How do you grip a site built largely from small side chains and backbone? That is the problem on this DUF952 domain-containing protein from Alphaproteobacteria, where a nanobody (VHH) faces a short acidic helix and the loop after it, with a tryptophan and a leucine on nearby strands. All structures and outcomes here are computed predictions, not lab measurements.

Target: MTVIYRIISAGDWQAAQAAGAFSGTAHDLRDGFIHFSTARQAAETAARHYAGRADLLLLYVRDSDLASPLKWEKSRNDELFPHLYGSLPVAAVHRVEKLPLDSGTGRHVFPGDMP

Starting nanobody: QVQLVESGGALVQPGGSLRLSCAASGFTIRNSVIRWYRQAPGKEREWVAGITALTGFTSYEDSVKGRFTISRDDARNTVYLQMNSLKPEDTAVYYCAKSSGSGFYGGEDYWGQGTQVTVSS

Folding the sequences together gives this model.
């Protein structure tokens, strides 16, 4: 069992909660899957794709709670990233944390507990 | 040794029903995500349905929703695929697959040998 992480805006998460599932952003839909990160990958993902953005949340998901296919495919730096081929049910998200932007570093501050 | 064995495939008429079984040995099926896939001749293998470890949440590919039901019998260490209202386009070899989760990247770790389903008048 591996915990994987999704960075999402608070607005997108609110819409997903109302719908019962997160279907992906425009970027996810263009690629054909929902992008996730491991704990080690999440900080660079925030820096590359969410730089300067406020109102971010970090979603915690266990791979064992996903019934749709989860594929680990090469992406940035030839590293394997988890890609979900299907929607993310709200019930599969076991923890949600705020992901604040540190004005001093310009980087998002990640929780200490990321297994 | 981890093993998955599919059974229950048969020739049926359109509108018929079948139940496929995926019997597991060498691991506890409740602790794994089990997914059904199918492959028609000359086509890519496609995902059909899945059931999550422990919680047993289910999900289905759009073309089978409302017709197929995945379920798990922990006591028999077996996952089932109940297929109702079968159509000719459901004709394929059906495979069940297991993910070990944390130890494997790039997809499912273990596959069965498959069971043939043929829907034909």
């Amino acid at each position: 069992m591996t915990v994987i992480y999704r960075i999402i805006s608070a607005g997108d998460w609110q819409a997903a909660q109302a719908a019962g599932a997160f279907s992906g952003t425009a970027h996810d839909l263009r690629d054909g899957f929902i992008h996730f990160s491991t704990a080690r990958q999440a900080a660079e993902t925030a820096a590359r794709h969410y730089a300067g953005r406020a109102d971010l949340l970090l979603l915690y998901v266990r791979d064992s709670d996903l019934a749709s296919p989860l594929k680990w495919e090469k992406s940035r730096n030839d590293e394997l990233f988890p890609h979900l081929y299907g929607s993310l049910p709200v019930a599969a998200v076991h923890r949600v944390e705020k992901l604040p932007l540190d004005s001093g570093t310009g980087r998002h501050v990640f929780p200490g507990d990321m297994p | 040794q981890v093993q998955l064995v599919e059974s229950g495939g048969a020739l049926v008429q359109p509108g018929g029903s079948l139940r496929l079984s995926c019997a597991a040995s060498g691991f506890t099926i409740r602790n794994s995500v089990i997914r059904w896939y199918r492959q028609a001749p000359g086509k890519e293998r496609e995902w059909v349905a899945g059931i999550t470890a422990l919680t047993g949440f289910t999900s289905y590919e759009d073309s089978v929703k409302g017709r197929f039901t995945i379920s798990r019998d922990d006591a028999r260490n077996t996952v089932y695929l109940q297929m109702n209202s079968l159509k000719p386009e459901d004709t394929a070899v059906y495979y069940c697959a297991k993910s070990s989760g944390s130890g494997f990247y790039g997809g499912e770790d273990y596959w069965g040998q498959g069971t043939q389903v043929t829907v034909s008048s």

Numbering is sequential along each chain, not by an antibody scheme. At the start, the binder's Arg35 hydrogen-bonds to the backbone of target Leu66, Ala67 and Ser68, and joins framework Trp47 against target Ser68 and Pro69. Binder Val33 and Ala53 meet target Ser64, binder Thr52 lies along target Asp65 to Ala67, and binder Phe57 rests on target Ala91.

## Variant 1: T58M/G101Y

Should T58M/G101Y be adopted, the target is predicted to be held far more weakly. Thr58 in CDR2 only grazes target Ala67, as Gly101 in CDR3 does target Met1, Thr2 and Asp63. The larger replacements may not fit, but the variant has no reliable binding geometry to inspect.

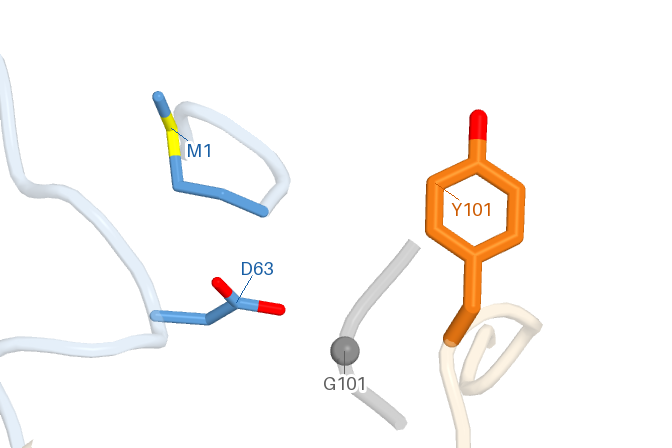
G101Y overlaid on the earlier pose, with the old residue gray, the new one orange and target Met1 and Asp63 blue. Dashes in these pictures mark polar contacts in a single prediction; some don't hold up in repeat predictions, and the text doesn't count them.

## Variant 2: V33A/G107K

Judged against the starting design, V33A/G107K confers greatly diminished predicted binding. Alanine trims the CDR1 side chain that meets target Ser64, while lysine adds bulk and charge where CDR3 brushes target Leu70. Either could explain why the binder cannot be placed with confidence.

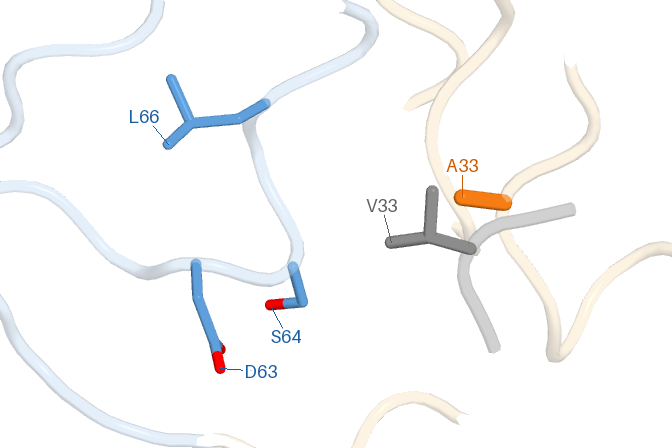
V33A beside target Asp63, Ser64 and Leu66.

## Variant 3: V33I/S102R

The V33I/S102R variant probably binds far less strongly, as modelled. Isoleucine adds a carbon against target Ser64, and arginine replaces a CDR3 serine that skims target Thr2 and Asp63. A salt bridge to that aspartate looks plausible on paper, but no dependable complex emerges.

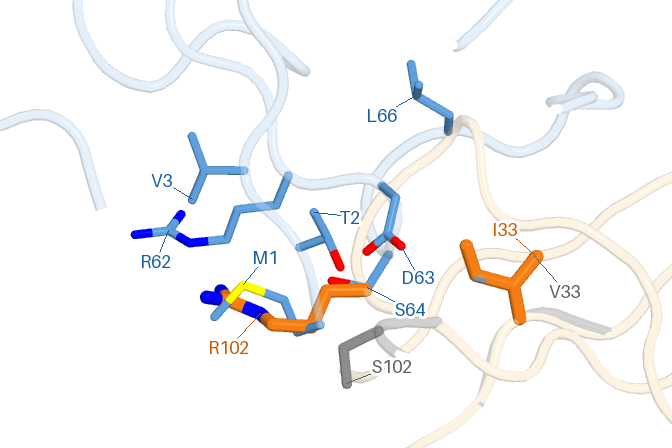
V33I/S102R overlaid on the earlier pose near target Thr2, Asp63 and Ser64.

## Variant 4: V33T/F57M

The pair V33T/F57M underperforms the starting design by a wide predicted margin. Threonine keeps valine's shape against target Ser64 but adds polarity, and methionine replaces the flat CDR2 ring on target Ala91 with a flexible chain. Both could loosen packing, though the docking is too uncertain to tell.

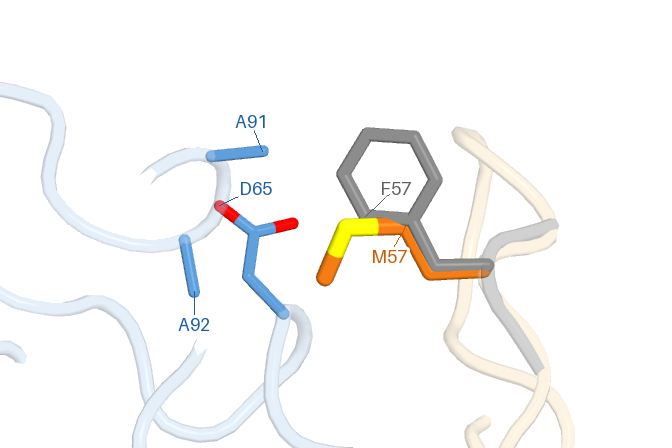
F57M overlaid on the earlier pose near target Asp65, Ala91 and Ala92.

## Variant 5: S100G/Y105R

With S100G/Y105R, binding is expected to increase greatly over the starting design. In CDR3, Ser100 grazes target Met1, whereas Gly100 has no persistent partner. Binder Tyr105 brushes target Trp72 and Leu80, and arginine brushes only the leucine.

These faint contacts do not explain the gain. Glycine may let the loop bend more favorably, but neither change is tested alone. Both carry forward in the best design so far.

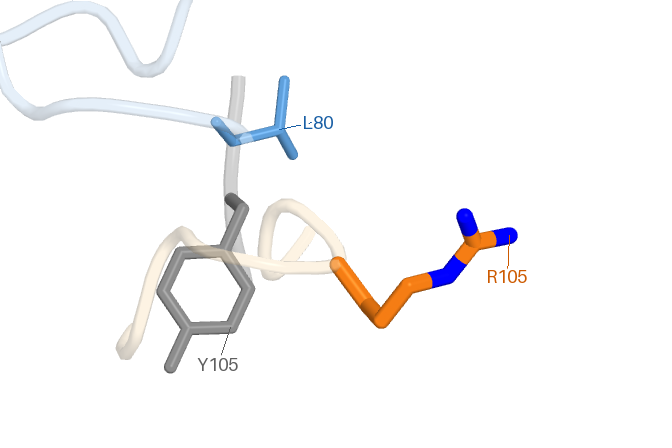
Y105R near target Leu80, with the old binder overlaid on the new pose.

## Variant 6: A53S/G103L

A53S/G103L appears to impair predicted binding. Ser53 in CDR2 keeps alanine's backbone hydrogen bond to target Ser64 and adds another to that residue's backbone. CDR3 position 103 trades light contact with target Trp72 and Leu80 for packing on target Thr2, and binder Thr55 gains a hydrogen bond to target Asp65. The added contacts do not account for the decline; perhaps losing glycine strains the loop.

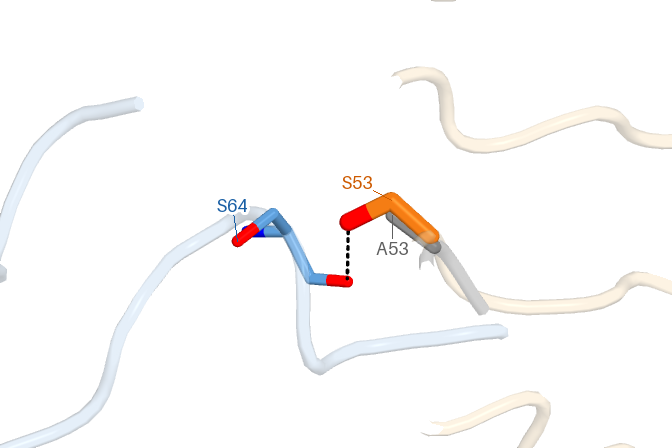
A53S beside target Ser64.

## Variant 7: T55Y/F104I

Adopt T55Y/F104I, and the predicted hold on the target becomes far weaker, with no trustworthy pose. Tyrosine puts a large ring where CDR2 just reaches target Asp65, and isoleucine removes a CDR3 ring lying loosely by target Trp72 and Leu80. Crowding or altered loop shape could be responsible.

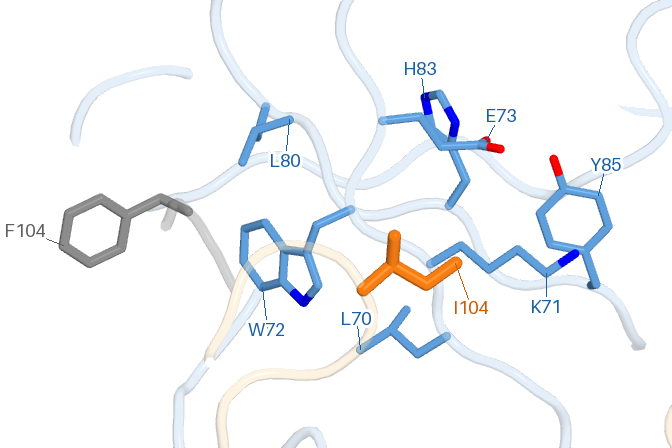
F104I overlaid on the earlier pose near target Leu70, Trp72 and Leu80.

## Variant 8: F104L/R105Y

Against the best design so far, F104L/R105Y gives much poorer computed binding. Binder Leu104 loses phenylalanine's light contacts with target Trp72 and Leu80, while the restored Tyr105 grazes target Leu80 just as arginine does. The binder also shifts, suggesting that this part of CDR3 helps set its orientation.

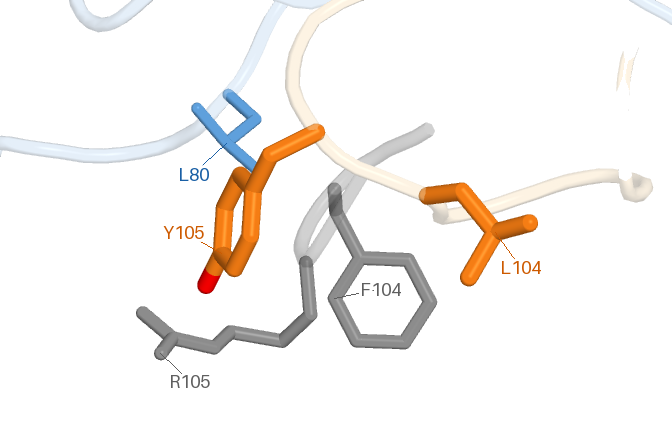
F104L/R105Y near target Leu80, with the old binder overlaid on the new pose.

## Variant 9: R35I/F104G

The R35I/F104G variant is predicted to bind far less strongly, and its placement is uncertain. Isoleucine's side chain cannot donate the hydrogen bonds that CDR1 Arg35 gives the backbone of target Leu66 to Ser68. That is a likely cost, although glycine also strips away the ring near target Trp72 and Leu80.

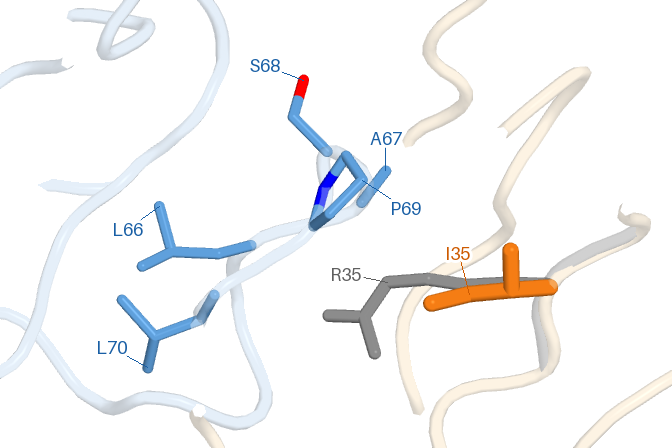
R35I overlaid on the earlier pose along target Leu66 to Leu70.

## Variant 10: F104M/R105K

Taken together, F104M/R105K underperforms the best design so far in predicted binding. Methionine stays hydrophobic but loses the ring's glancing contacts with target Trp72 and Leu80. Lysine keeps the charge and brushes target Trp72 instead of Leu80. A new hydrogen bond from binder Ser102 to target Thr2 apparently does not compensate.

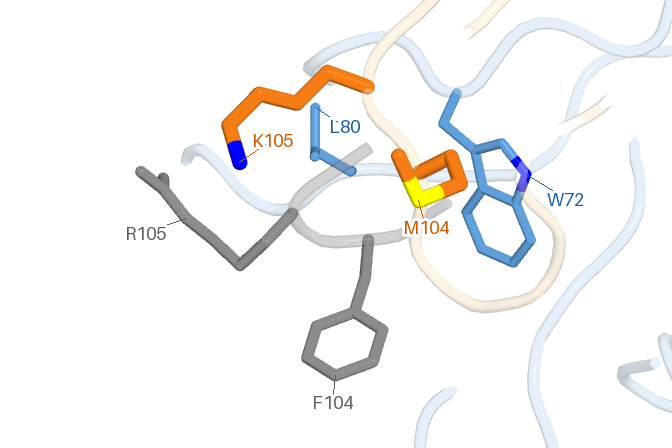
F104M/R105K near target Trp72 and Leu80, with the old binder overlaid on the new pose.

## Variant 11: V33K/G101R

Once V33K/G101R is introduced, binding is expected to fall sharply. Binder Lys33 still meets target Ser64 and adds hydrogen bonds to the backbone of target Asp63 and Leu66. Binder Arg101 loses glycine's faint contact with target Asp63.

The binder shifts, bringing its Phe57 onto target Asp65 and Ala92 and its Ser59 onto target Ala67. Meanwhile its Arg35 loses the bond to target Leu66 and the packing on target Ser68 and Pro69, which may outweigh those gains.

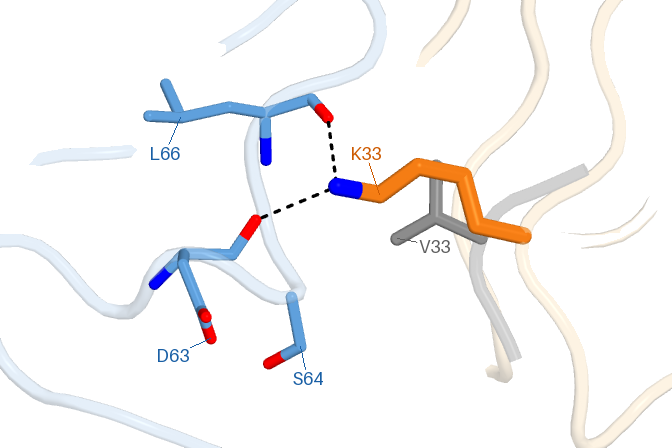
V33K beside target Asp63, Ser64 and Leu66.

## Variant 12: G50M/F104M

G50M/F104M appears to impair modelled binding severely, leaving no convincing complex. Gly50 in CDR2 just reaches target Ala67, and methionine may not fit there. F104M again removes the ring near target Trp72 and Leu80, so the blame cannot be assigned cleanly.

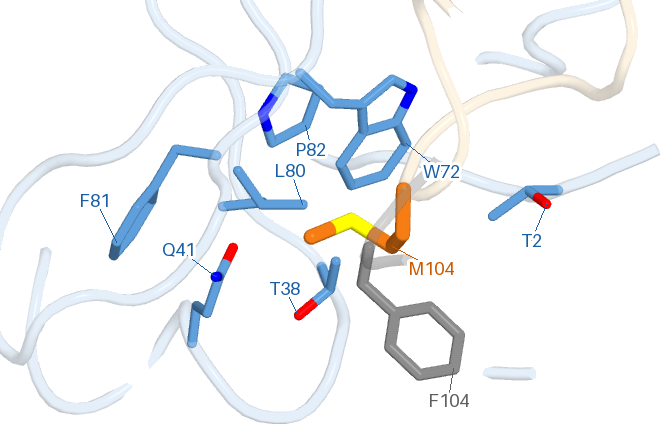
F104M overlaid on the earlier pose near target Trp72, Leu80 and Phe81.

## Variant 13: R35N/T55K

Should R35N/T55K be adopted, a far weaker grip is predicted, with no well-defined pose. Asparagine can donate hydrogen bonds but probably lacks arginine's reach to the backbone of target Leu66 to Ser68. Placing lysine near the negative charge of target Asp65 does not rescue the pair.

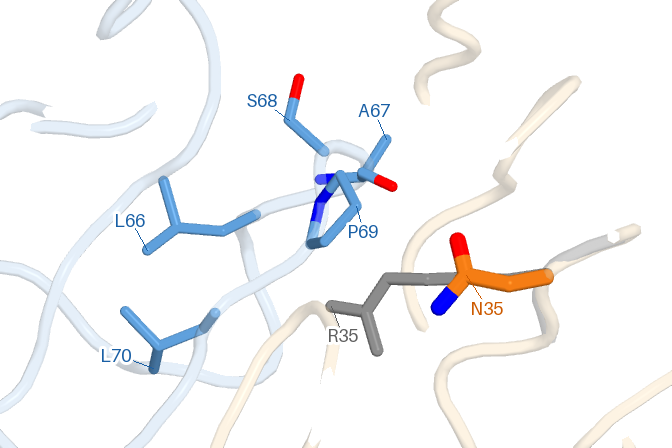
R35N overlaid on the earlier pose along target Leu66 to Leu70.

## Variant 14: T52S/R105Y

Judged against the best design so far, T52S/R105Y confers improved predicted binding. Ser52 in CDR2 keeps threonine's contact with target Asp65 but gives up target Leu66 and Ala67. Binder Thr55 now hydrogen-bonds to target Asp65, and binder Phe57 settles onto target Asp65 and Ala92, so dropping a methyl group may let CDR2 seat better.

Binder Tyr105 also lies against target Leu80, which arginine only grazes, a natural pairing of ring and hydrocarbon. Either change may contribute, and both carry forward.

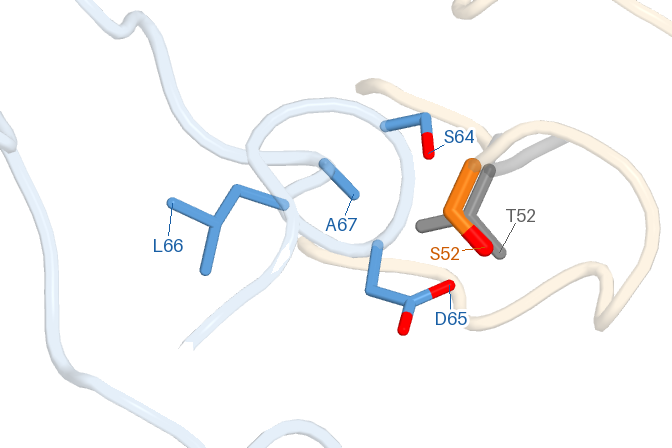
T52S beside target Ser64, Asp65, Leu66 and Ala67.

## Variant 15: R35Y/G106V

The R35Y/G106V variant probably binds less strongly, by the prediction. Binder Tyr35 still meets target Pro69 but loses arginine's hydrogen bonds to the loop. In CDR3, Val106 packs against target Trp72 in place of glycine's backbone hydrogen bond to it, and binder Ser102 stops packing on target Thr2. Hydrophobic contact seems a poor substitute for these polar links.

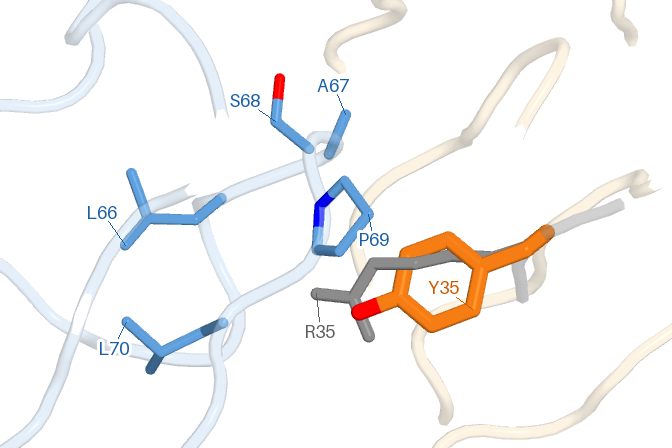
R35Y along target Leu66 to Leu70.

## Variant 16: S52Q/S59L

The pair S52Q/S59L falls far short of the best design so far in predicted binding. Glutamine lengthens the small side chain against target Asp65. Leucine replaces a CDR2 serine that rests on target Ala67 and hydrogen-bonds to target Ser68. Crowding and the lost hydroxyl are plausible causes, but there is no reliable structure to check.

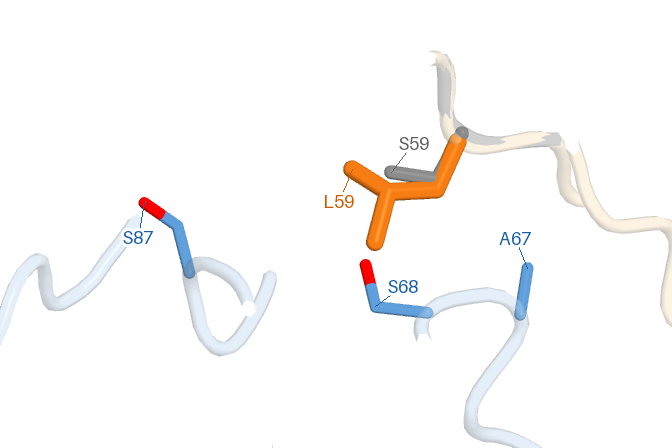
S59L overlaid on the earlier pose near target Ala67, Ser68 and Ser87.

## What this target wants

The best design overall is variant 14: QVQLVESGGALVQPGGSLRLSCAASGFTIRNSVIRWYRQAPGKEREWVAGISALTGFTSYEDSVKGRFTISRDDARNTVYLQMNSLKPEDTAVYYCAKSGGSGFYGGEDYWGQGTQVTVSS

It is predicted to bind far better than the start, with a confidently modelled interface. Because position 105 returns to tyrosine, the net difference is just T52S/S100G, both moves to smaller residues.

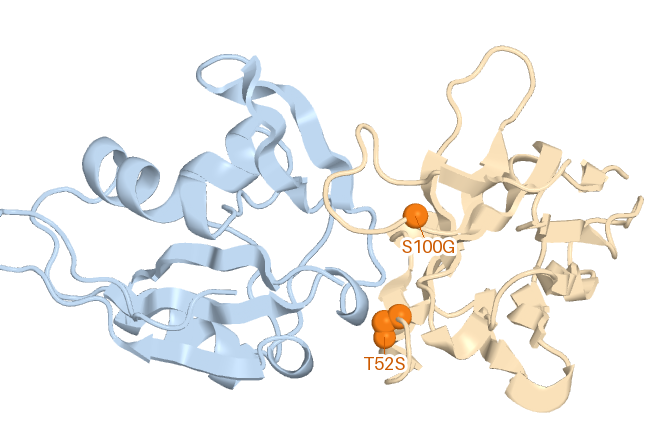
The final complex, with the target pale blue, the binder pale orange and the T52S/S100G positions as orange spheres.

The predictions favor a binder that recognizes the target's backbone. At binder position 35 that means arginine, a long hydrogen-bond donor spanning target Leu66 to Ser68. The binder's Ala53 and Gly106 add backbone-to-backbone bonds with target Ser64 and Trp72, respectively.

Aromatic rings supply packing: binder Trp47 on target Ser68 and Pro69, binder Phe57 on target Asp65, Ala91 and Ala92, and binder Tyr105 on target Leu80. Compact binder residues fill in between, with Val33 on target Ser64 and the hydroxyl-bearing Ser52 and Thr55 at target Asp65, Ser59 at target Ser68, and Ser102 at target Thr2.

The predictions disfavor replacing the binder's Arg35, Val33 or lightly contacting Phe104, and adding bulk at its small CDR2 positions or CDR3 glycines. Since every variant carries paired changes, these are patterns rather than verdicts on single residues. Above all, the predictions argue against adding contacts at the expense of the existing hydrogen bonds to the target's backbone.